# Mutations in a minibinder against a bacterial 4Fe-4S ferredoxin-type domain-containing protein

Target sequence: MHRFILADATKCIGCRTCEVACAVSHQAQADCAALSPATFQARLQVEKTASVSVPVMCRQCEDAPCARVCPTGALVRGTDYVAVTQAACIGCKTCMVVCPYGAIRIAAGEESRAHPQVLKCDLCQGRDAGPACVEACPTGALRCVSGEALEALTRQRRLQAAASPLHL

Starting minibinder sequence: PEELVREVERILRNEKDREEAVRRVHSAIERYVEEHPDLSDDDLMTIRLRLHYIMMLVGRRTGDRQYHINLLYALMDVVEKRIPQ

Folding the sequences together gives this model.
Amino acid sequence: MHRFILADATKCIGCRTCEVACAVSHQAQADCAALSPATFQARLQVEKTASVSVPVMCRQCEDAPCARVCPTGALVRGTDYVAVTQAACIGCKTCMVVCPYGAIRIAAGEESRAHPQVLKCDLCQGRDAGPACVEACPTGALRCVSGEALEALTRQRRLQAAASPLHL
Amino acid sequence: PEELVREVERILRNEKDREEAVRRVHSAIERYVEEHPDLSDDDLMTIRLRLHYIMMLVGRRTGDRQYHINLLYALMDVVEKRIPQ
């Protein structure tokens, strides 16, 4: 089973710290002075309603619609996560259309007509401390979980429900 | 925007009383926004992003989640009124 970031809307305060942590962790150098609207590229977004806020990001789907529809193979379901080969992206945006969570953006190639950029959560691959958004969240609203741990949790809930008689 | 960021950094570095630090940060942001009514949306977003980064580093350094939350509320209280989302 594969890992993904689980968000608990009951704990999120809408501060967007996770967006900043995500953007900074994908920059070559962590630099406060480089943070601006023009350079800010977070790979998750906090969505707010009148009563709740929740971070939304790629769920690393096991049968990923974005990978199935990618015409160049830029998006591929790997062993650990849905991987992106940025140089293969042609900017067609089909992955944005098919993602059931709206978790993918395509950014224009800014520097000298470079290829388009696929902005999607990658679980911070290669970061020793793990996902930056999980580390930075002050309320603990984000967790990196495995599908196996989630299945175990739901099985435990079913067993608890089955052992809790609703009879009189 | 750089002068506000530097002032907030100074407050957070120098103030021993975390409740007073939060009040001083809130006042500094509020005063700056009031004294600069011509701030663009981009300027306000730059302030938001950079102050979020600084507050995140303070939360990490101190390990005090409530202090980090209180700083974030101070920022959100002032900036959210000017940049609705």

All structures and binding outcomes described here were predicted by computation rather than measured.

## Round 1: L49E and R65I

Predicted affinity fell sharply with L49E and R65I. In the binder's third helix, L49 had rested against target S36 and F40, whereas glutamate retained only F40. In the fourth helix, position 65 stayed peripheral with either side chain. Placing a carboxylate against a nonpolar surface was a plausible cost, although the two mutations could not be separated. The starting design remained the incumbent.

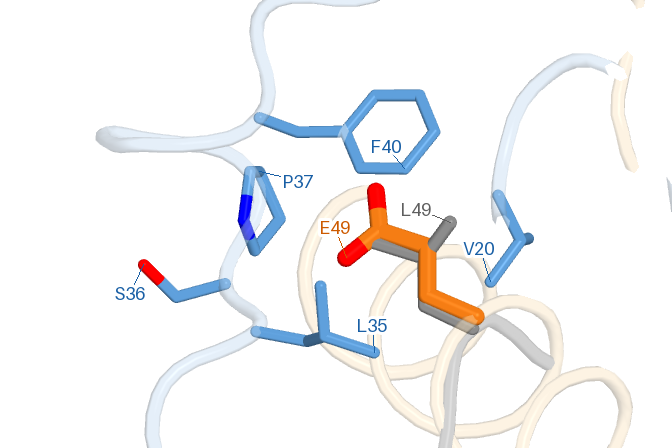
L49E near target S36, P37 and F40, with the old side chain in gray, the new one in orange and target residues in blue. Only one of the repeated predictions is pictured each time, with dashes for its possible hydrogen bonds; the discussion ignores those that don't recur across predictions.

## Round 2: Y53I

Y53I was predicted to destabilize the complex severely and was discarded. The tyrosine, in the third helix, had spanned target V20, V24, C32 and L35; isoleucine reached only V20 and C32. Binder R50 also lost its hydrogen bonds to the backbone of target A33 and L35. Hydrophobicity alone apparently could not replace the ring's reach.

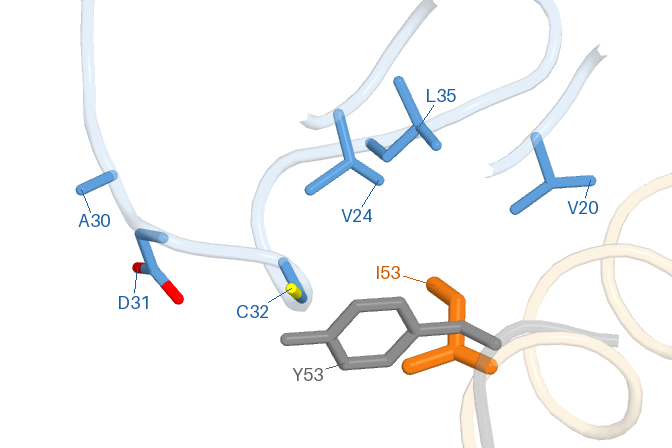
Y53I among target V20, V24, C32 and L35.

## Round 3: R60S

R60S left predicted affinity essentially unchanged, and the incumbent stood. The arginine had formed a salt bridge with target E135 while lying near the positively charged target R127. Serine made no lasting contact, so an attraction and a repulsion may have been removed together.

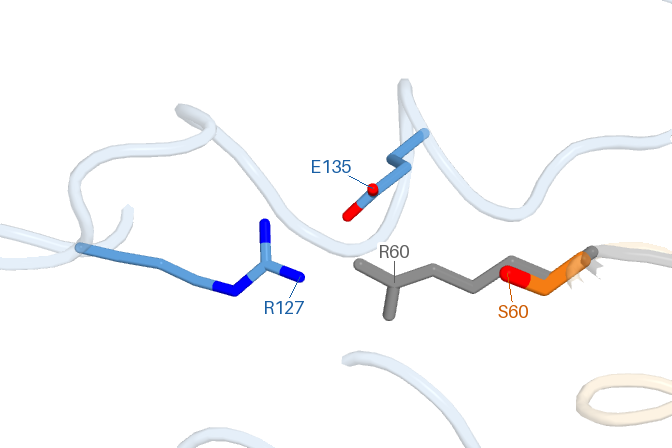
R60S with target R127 and E135.

## Round 4: T46Y

With T46Y, the modelled interface deteriorated, and threonine was retained. It had only grazed target L35, S36 and P37. Tyrosine settled against P37, but binder R50, one helical turn away, lost its hydrogen bonds to the target backbone at A33 and L35. The added bulk probably disturbed more than it contributed.

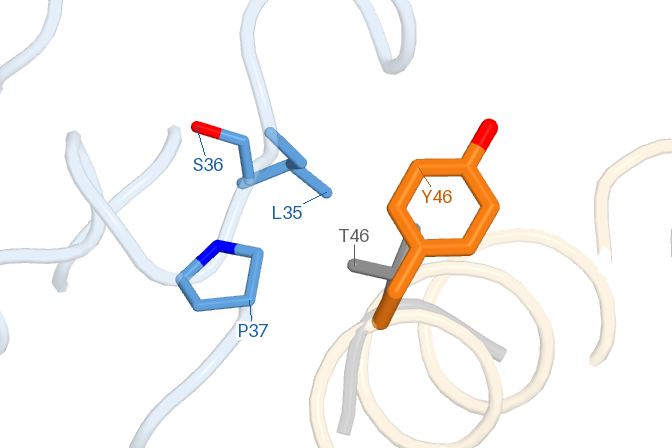
T46Y beside target L35, S36 and P37.

## Round 5: R65W

R65W outperformed the starting design in silico and became the incumbent. Arginine had skirted the target loop from C137 to G140, whereas tryptophan lay against A136 and P138. Aromatic rings pair well with proline, which may explain the gain. Elsewhere, binder L49 picked up target P37 as binder D42 lost it, and binder H52 moved from target C15 to R16 and a hydrogen bond with T17.

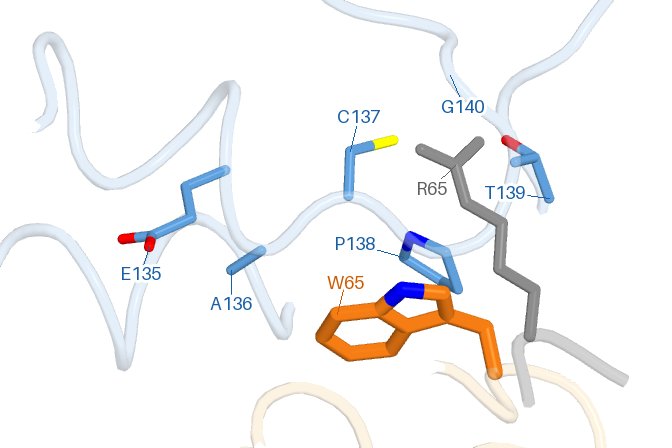
R65W alongside target residues E135 to G140.

## Round 6: M56R

Predicted affinity dropped steeply with M56R, which was not kept. Arginine preserved the third-helix methionine's contacts with target T17, A21 and A136 and added a salt bridge to E135, but also approached target R127. Binder H52 slipped from target R16 and T17 back to C15. Repulsion and partial burial of the charge may have outweighed the salt bridge in this background.

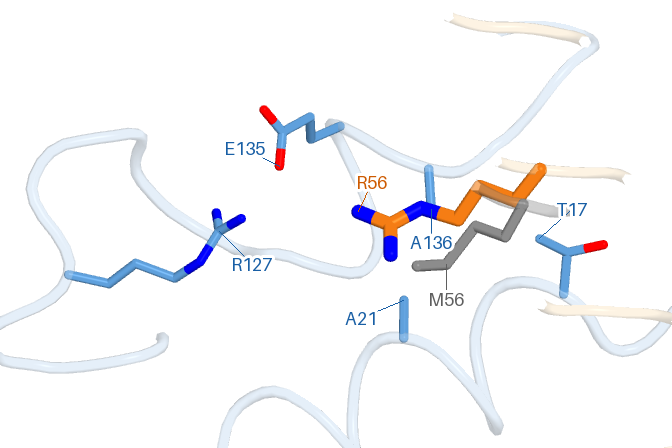
M56R among target T17, A21, R127, E135 and A136.

## Round 7: R50D and I69V

The combination of R50D and I69V underperformed the incumbent by a wide margin in silico. R50 had lain along target C32 and A33 and hydrogen-bonded to the A33 and L35 backbone; aspartate kept only the L35 bond. Valine at binder position 69 preserved contact with target I13 and P138. The shorter, oppositely charged residue at 50 was therefore the likelier cause, though it was not tested alone.

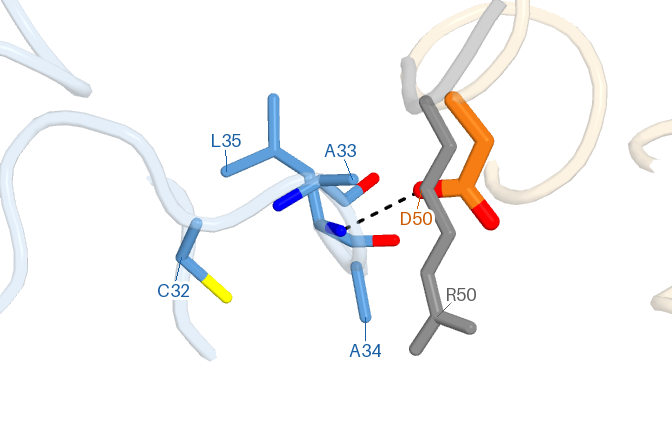
R50D beside target residues C32 to L35.

## Round 8: Y53K

Y53K was predicted to destabilize the complex greatly. The binder could not be placed reliably, so no new contacts could be read. A flexible, charged lysine was presumably a poor substitute for a ring on the nonpolar patch around target V20, V24 and L35.

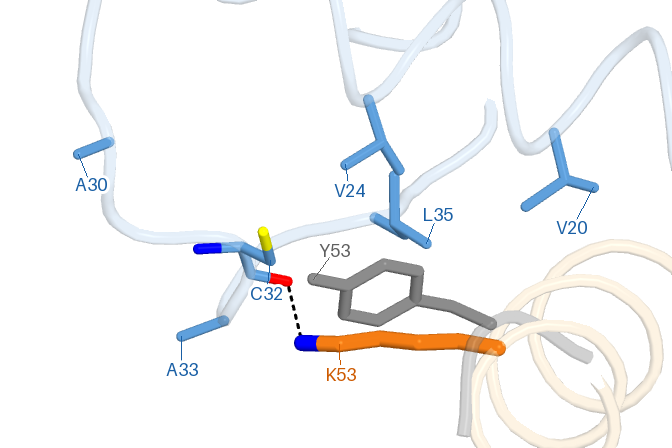
Y53K with target V20, V24, C32 and L35.

## Round 9: L49V

Although chemically conservative, L49V caused a large fall in predicted affinity. Valine kept target F40 and gained L35, but gave up S36 and P37. Its shorter, β-branched side chain probably fitted less well, and valine is also less favorable than leucine in a helix.

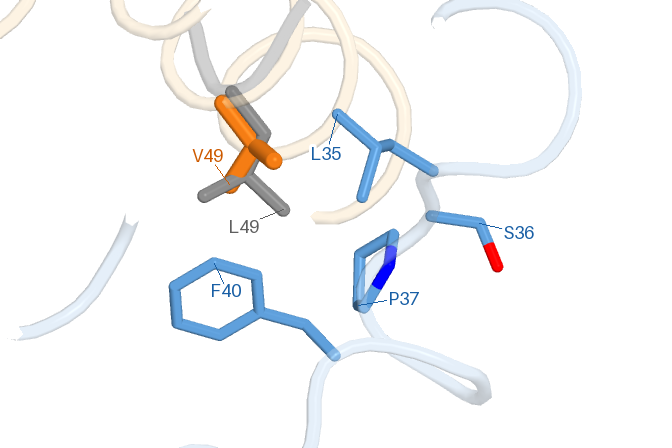
L49V near target L35, S36, P37 and F40.

## Round 10: M56R and Y73R

The modelled interface deteriorated markedly when M56R was paired with Y73R. R56 again sat by target E135 and R127, this time losing T17 and A21, and binder H52 lost its hydrogen bond to T17. Binder position 73 only brushed target I13 before and after. Because M56R alone had already incurred a large penalty, little could be concluded about Y73R.

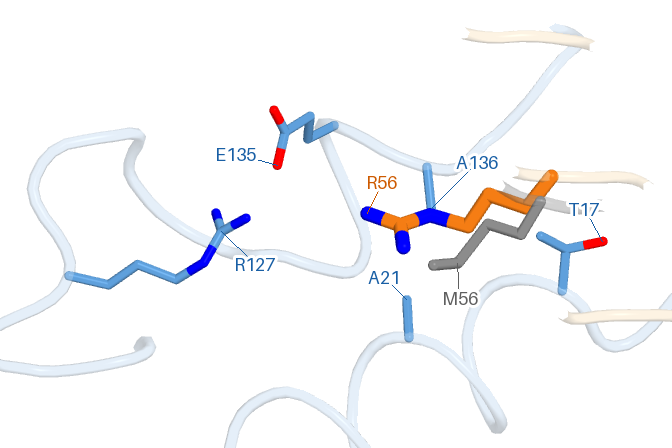
M56R with target T17, A21, R127, E135 and A136.

## Round 11: T46M and L49W

Together, T46M and L49W sharply lowered predicted affinity. Methionine reached target P37, and tryptophan added target V20 and L35 to the leucine's contacts. As with T46Y, however, binder R50 lost its hydrogen bonds to the target backbone. Either larger side chain could have crowded this region, and broader contact did not compensate.

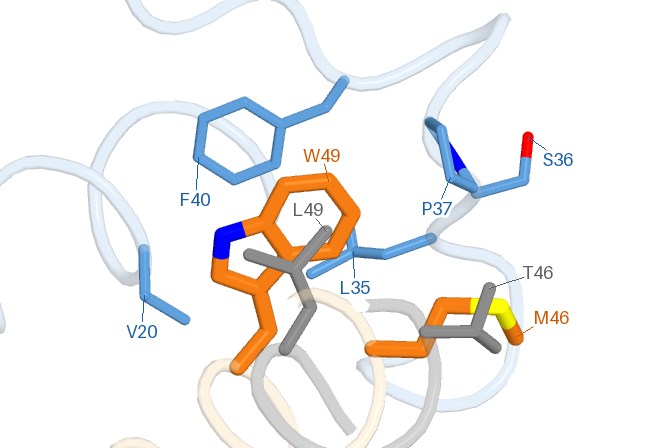
L49W and T46M near target V20, L35, S36, P37 and F40.

## Round 12: R50G and R60D

R50G with R60D fell far behind the incumbent in silico, and the binding geometry became uncertain. Glycine removed the side chain that had gripped the target backbone at A33 and L35, and may have loosened the helix. Aspartate replaced the salt-bridge partner of target E135 with a negative charge. The neutral result for R60S pointed toward R50G, but charge reversal at 60 could also have contributed.

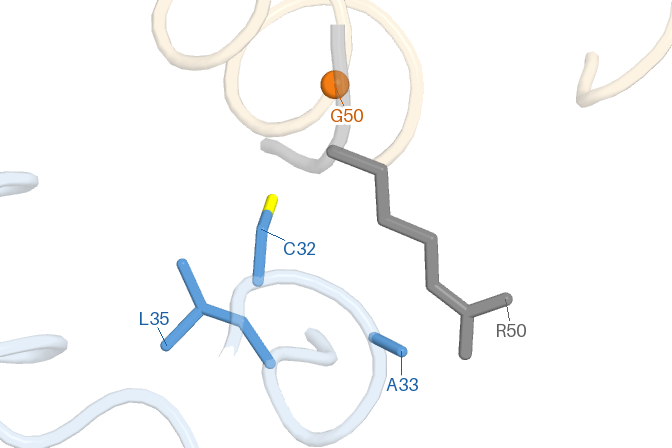
R50G beside target C32, A33 and L35.

## Round 13: D42N and Y53N

D42N and Y53N were jointly predicted to be strongly destabilizing. Binder position 42 remained at the fringe of target P37. Asparagine at 53 lost target V24, while binder R50 and I54 both lost C32. In line with the earlier replacements of Y53, a small polar side chain probably covered this nonpolar patch inadequately.

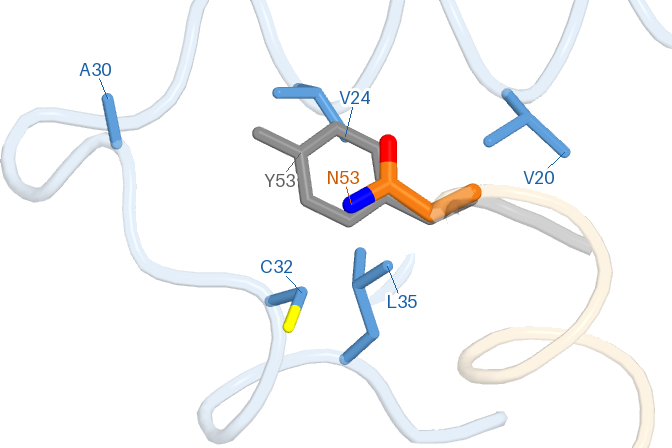
Y53N among target V20, V24, C32 and L35.

## Round 14: D77E

Predicted affinity held steady with D77E, and the R65W design remained the incumbent. Neither acidic residue at this fourth-helix position engaged the target persistently, consistent with the lack of effect.

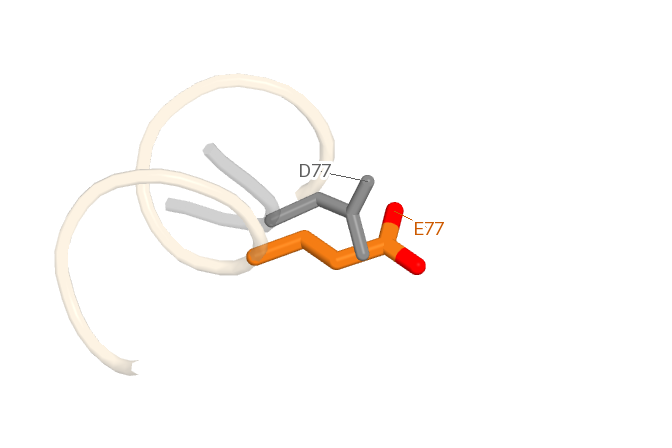
D77E, with no target residue near enough to be drawn.

## Round 15: H52L and M56R

Predicted affinity rose with H52L and M56R, and both were carried into the new incumbent. Leucine kept the histidine's contacts with target R16 and V20 but gave up the hydrogen bond to T17. R56 now only skimmed target T17 and A136, without its earlier proximity to R127 and E135. In the fourth helix, binder I69, L72 and Y73 gained contact with target T139, P138 and I13, respectively.

This design differed from that of round 6 only by H52L, so leucine turned a large predicted loss into a gain. It may have suited the nonpolar surface at V20 and allowed the arginine to sit clear of the interface. Whether R56 itself helped remained unknown, since H52L was not tested with M56.

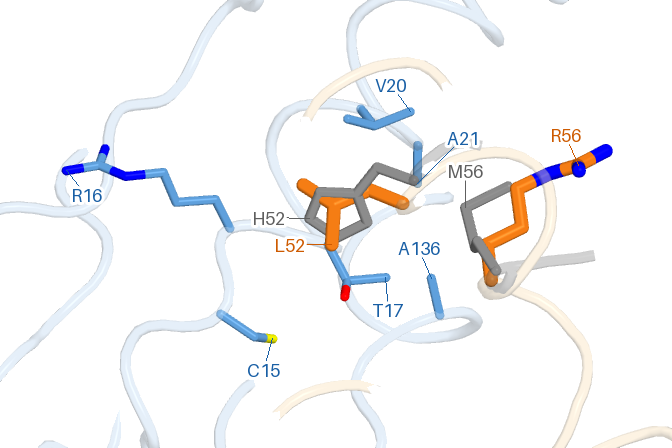
H52L and M56R near target R16, T17, V20 and A136.

## Round 16: L52Y and M76Y

With L52Y and M76Y, the modelled interface deteriorated drastically, and no dependable arrangement emerged. L52 had met target R16 and V20, and M76, in the fourth helix, had covered target G14 and C15. Two rigid rings may have been too bulky so close to this target loop, but their individual effects were unresolved.

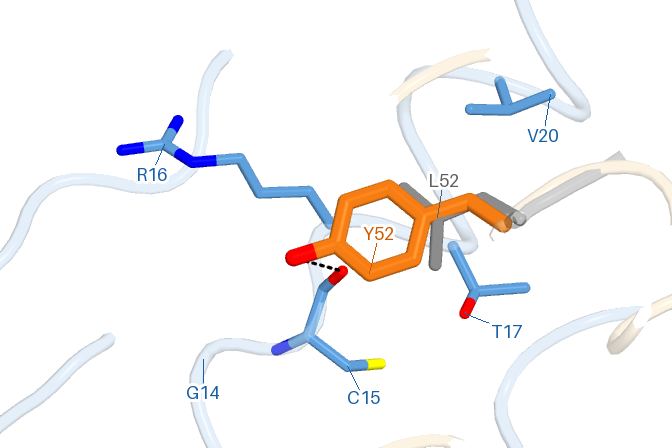
L52Y beside target residues G14 to T17 and V20.

## Round 17: L52F and R56K

L52F combined with R56K greatly underperformed the incumbent in silico, again leaving the binder's placement in doubt. Lysine preserved the charge at a position with little target contact. Suspicion therefore fell on phenylalanine, the second large ring tried in place of L52, although neither ring was tested in isolation.

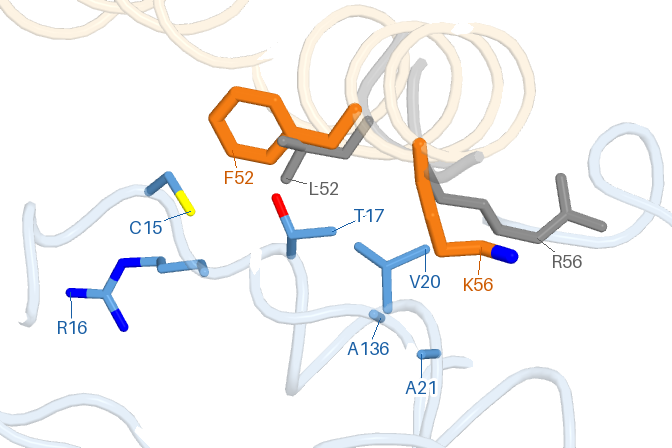
L52F and R56K near target R16, T17, V20 and A136.

## The final design and the target's preferences

The best design was that of round 15, carrying H52L, M56R and R65W. Its predicted affinity was far above that of the starting design, and its interface was modelled with confidence.

Final minibinder sequence: PEELVREVERILRNEKDREEAVRRVHSAIERYVEEHPDLSDDDLMTIRLRLLYIMRLVGRRTGDWQYHINLLYALMDVVEKRIPQ

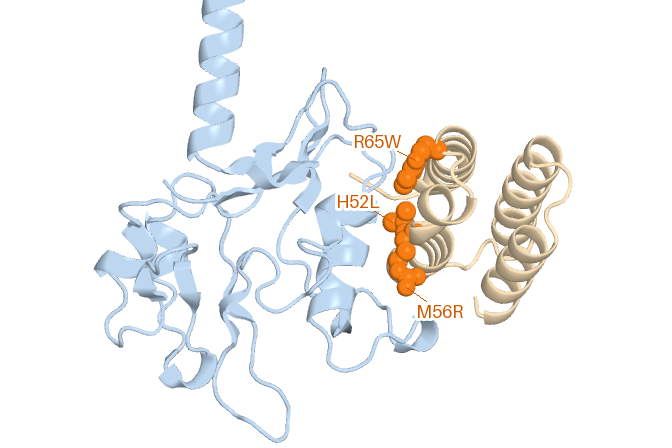
The final complex, with the target in pale blue, the binder in pale orange and side chains that differ from the start as orange spheres.

In the binder's third helix, the predictions favored closely fitted side chains: leucine at 49 against target S36, P37 and F40; leucine at 52, alongside R56, against target R16 and V20; and tyrosine at 53 across target V20, V24, C32 and L35. They also appeared to favor arginine at 50, hydrogen-bonded to the target backbone at C32, A33 and L35. In the fourth helix, tryptophan was preferred at 65, against target P138. Binder H68, I69, L72, Y73 and M76 covered the target loops around C15 and P138, and binder E80 paired with target K48, but none was varied alone.

The predictions argued against replacing Y53 with non-aromatic residues, changing the size or polarity of L49, shortening R50, enlarging T46, or introducing R56 while H52 remained. Large rings at 52 were also suspect. The salt bridge from binder R60 to target E135 seemed dispensable, and added contacts brought no predicted benefit when they came at the expense of R50's hydrogen bonds.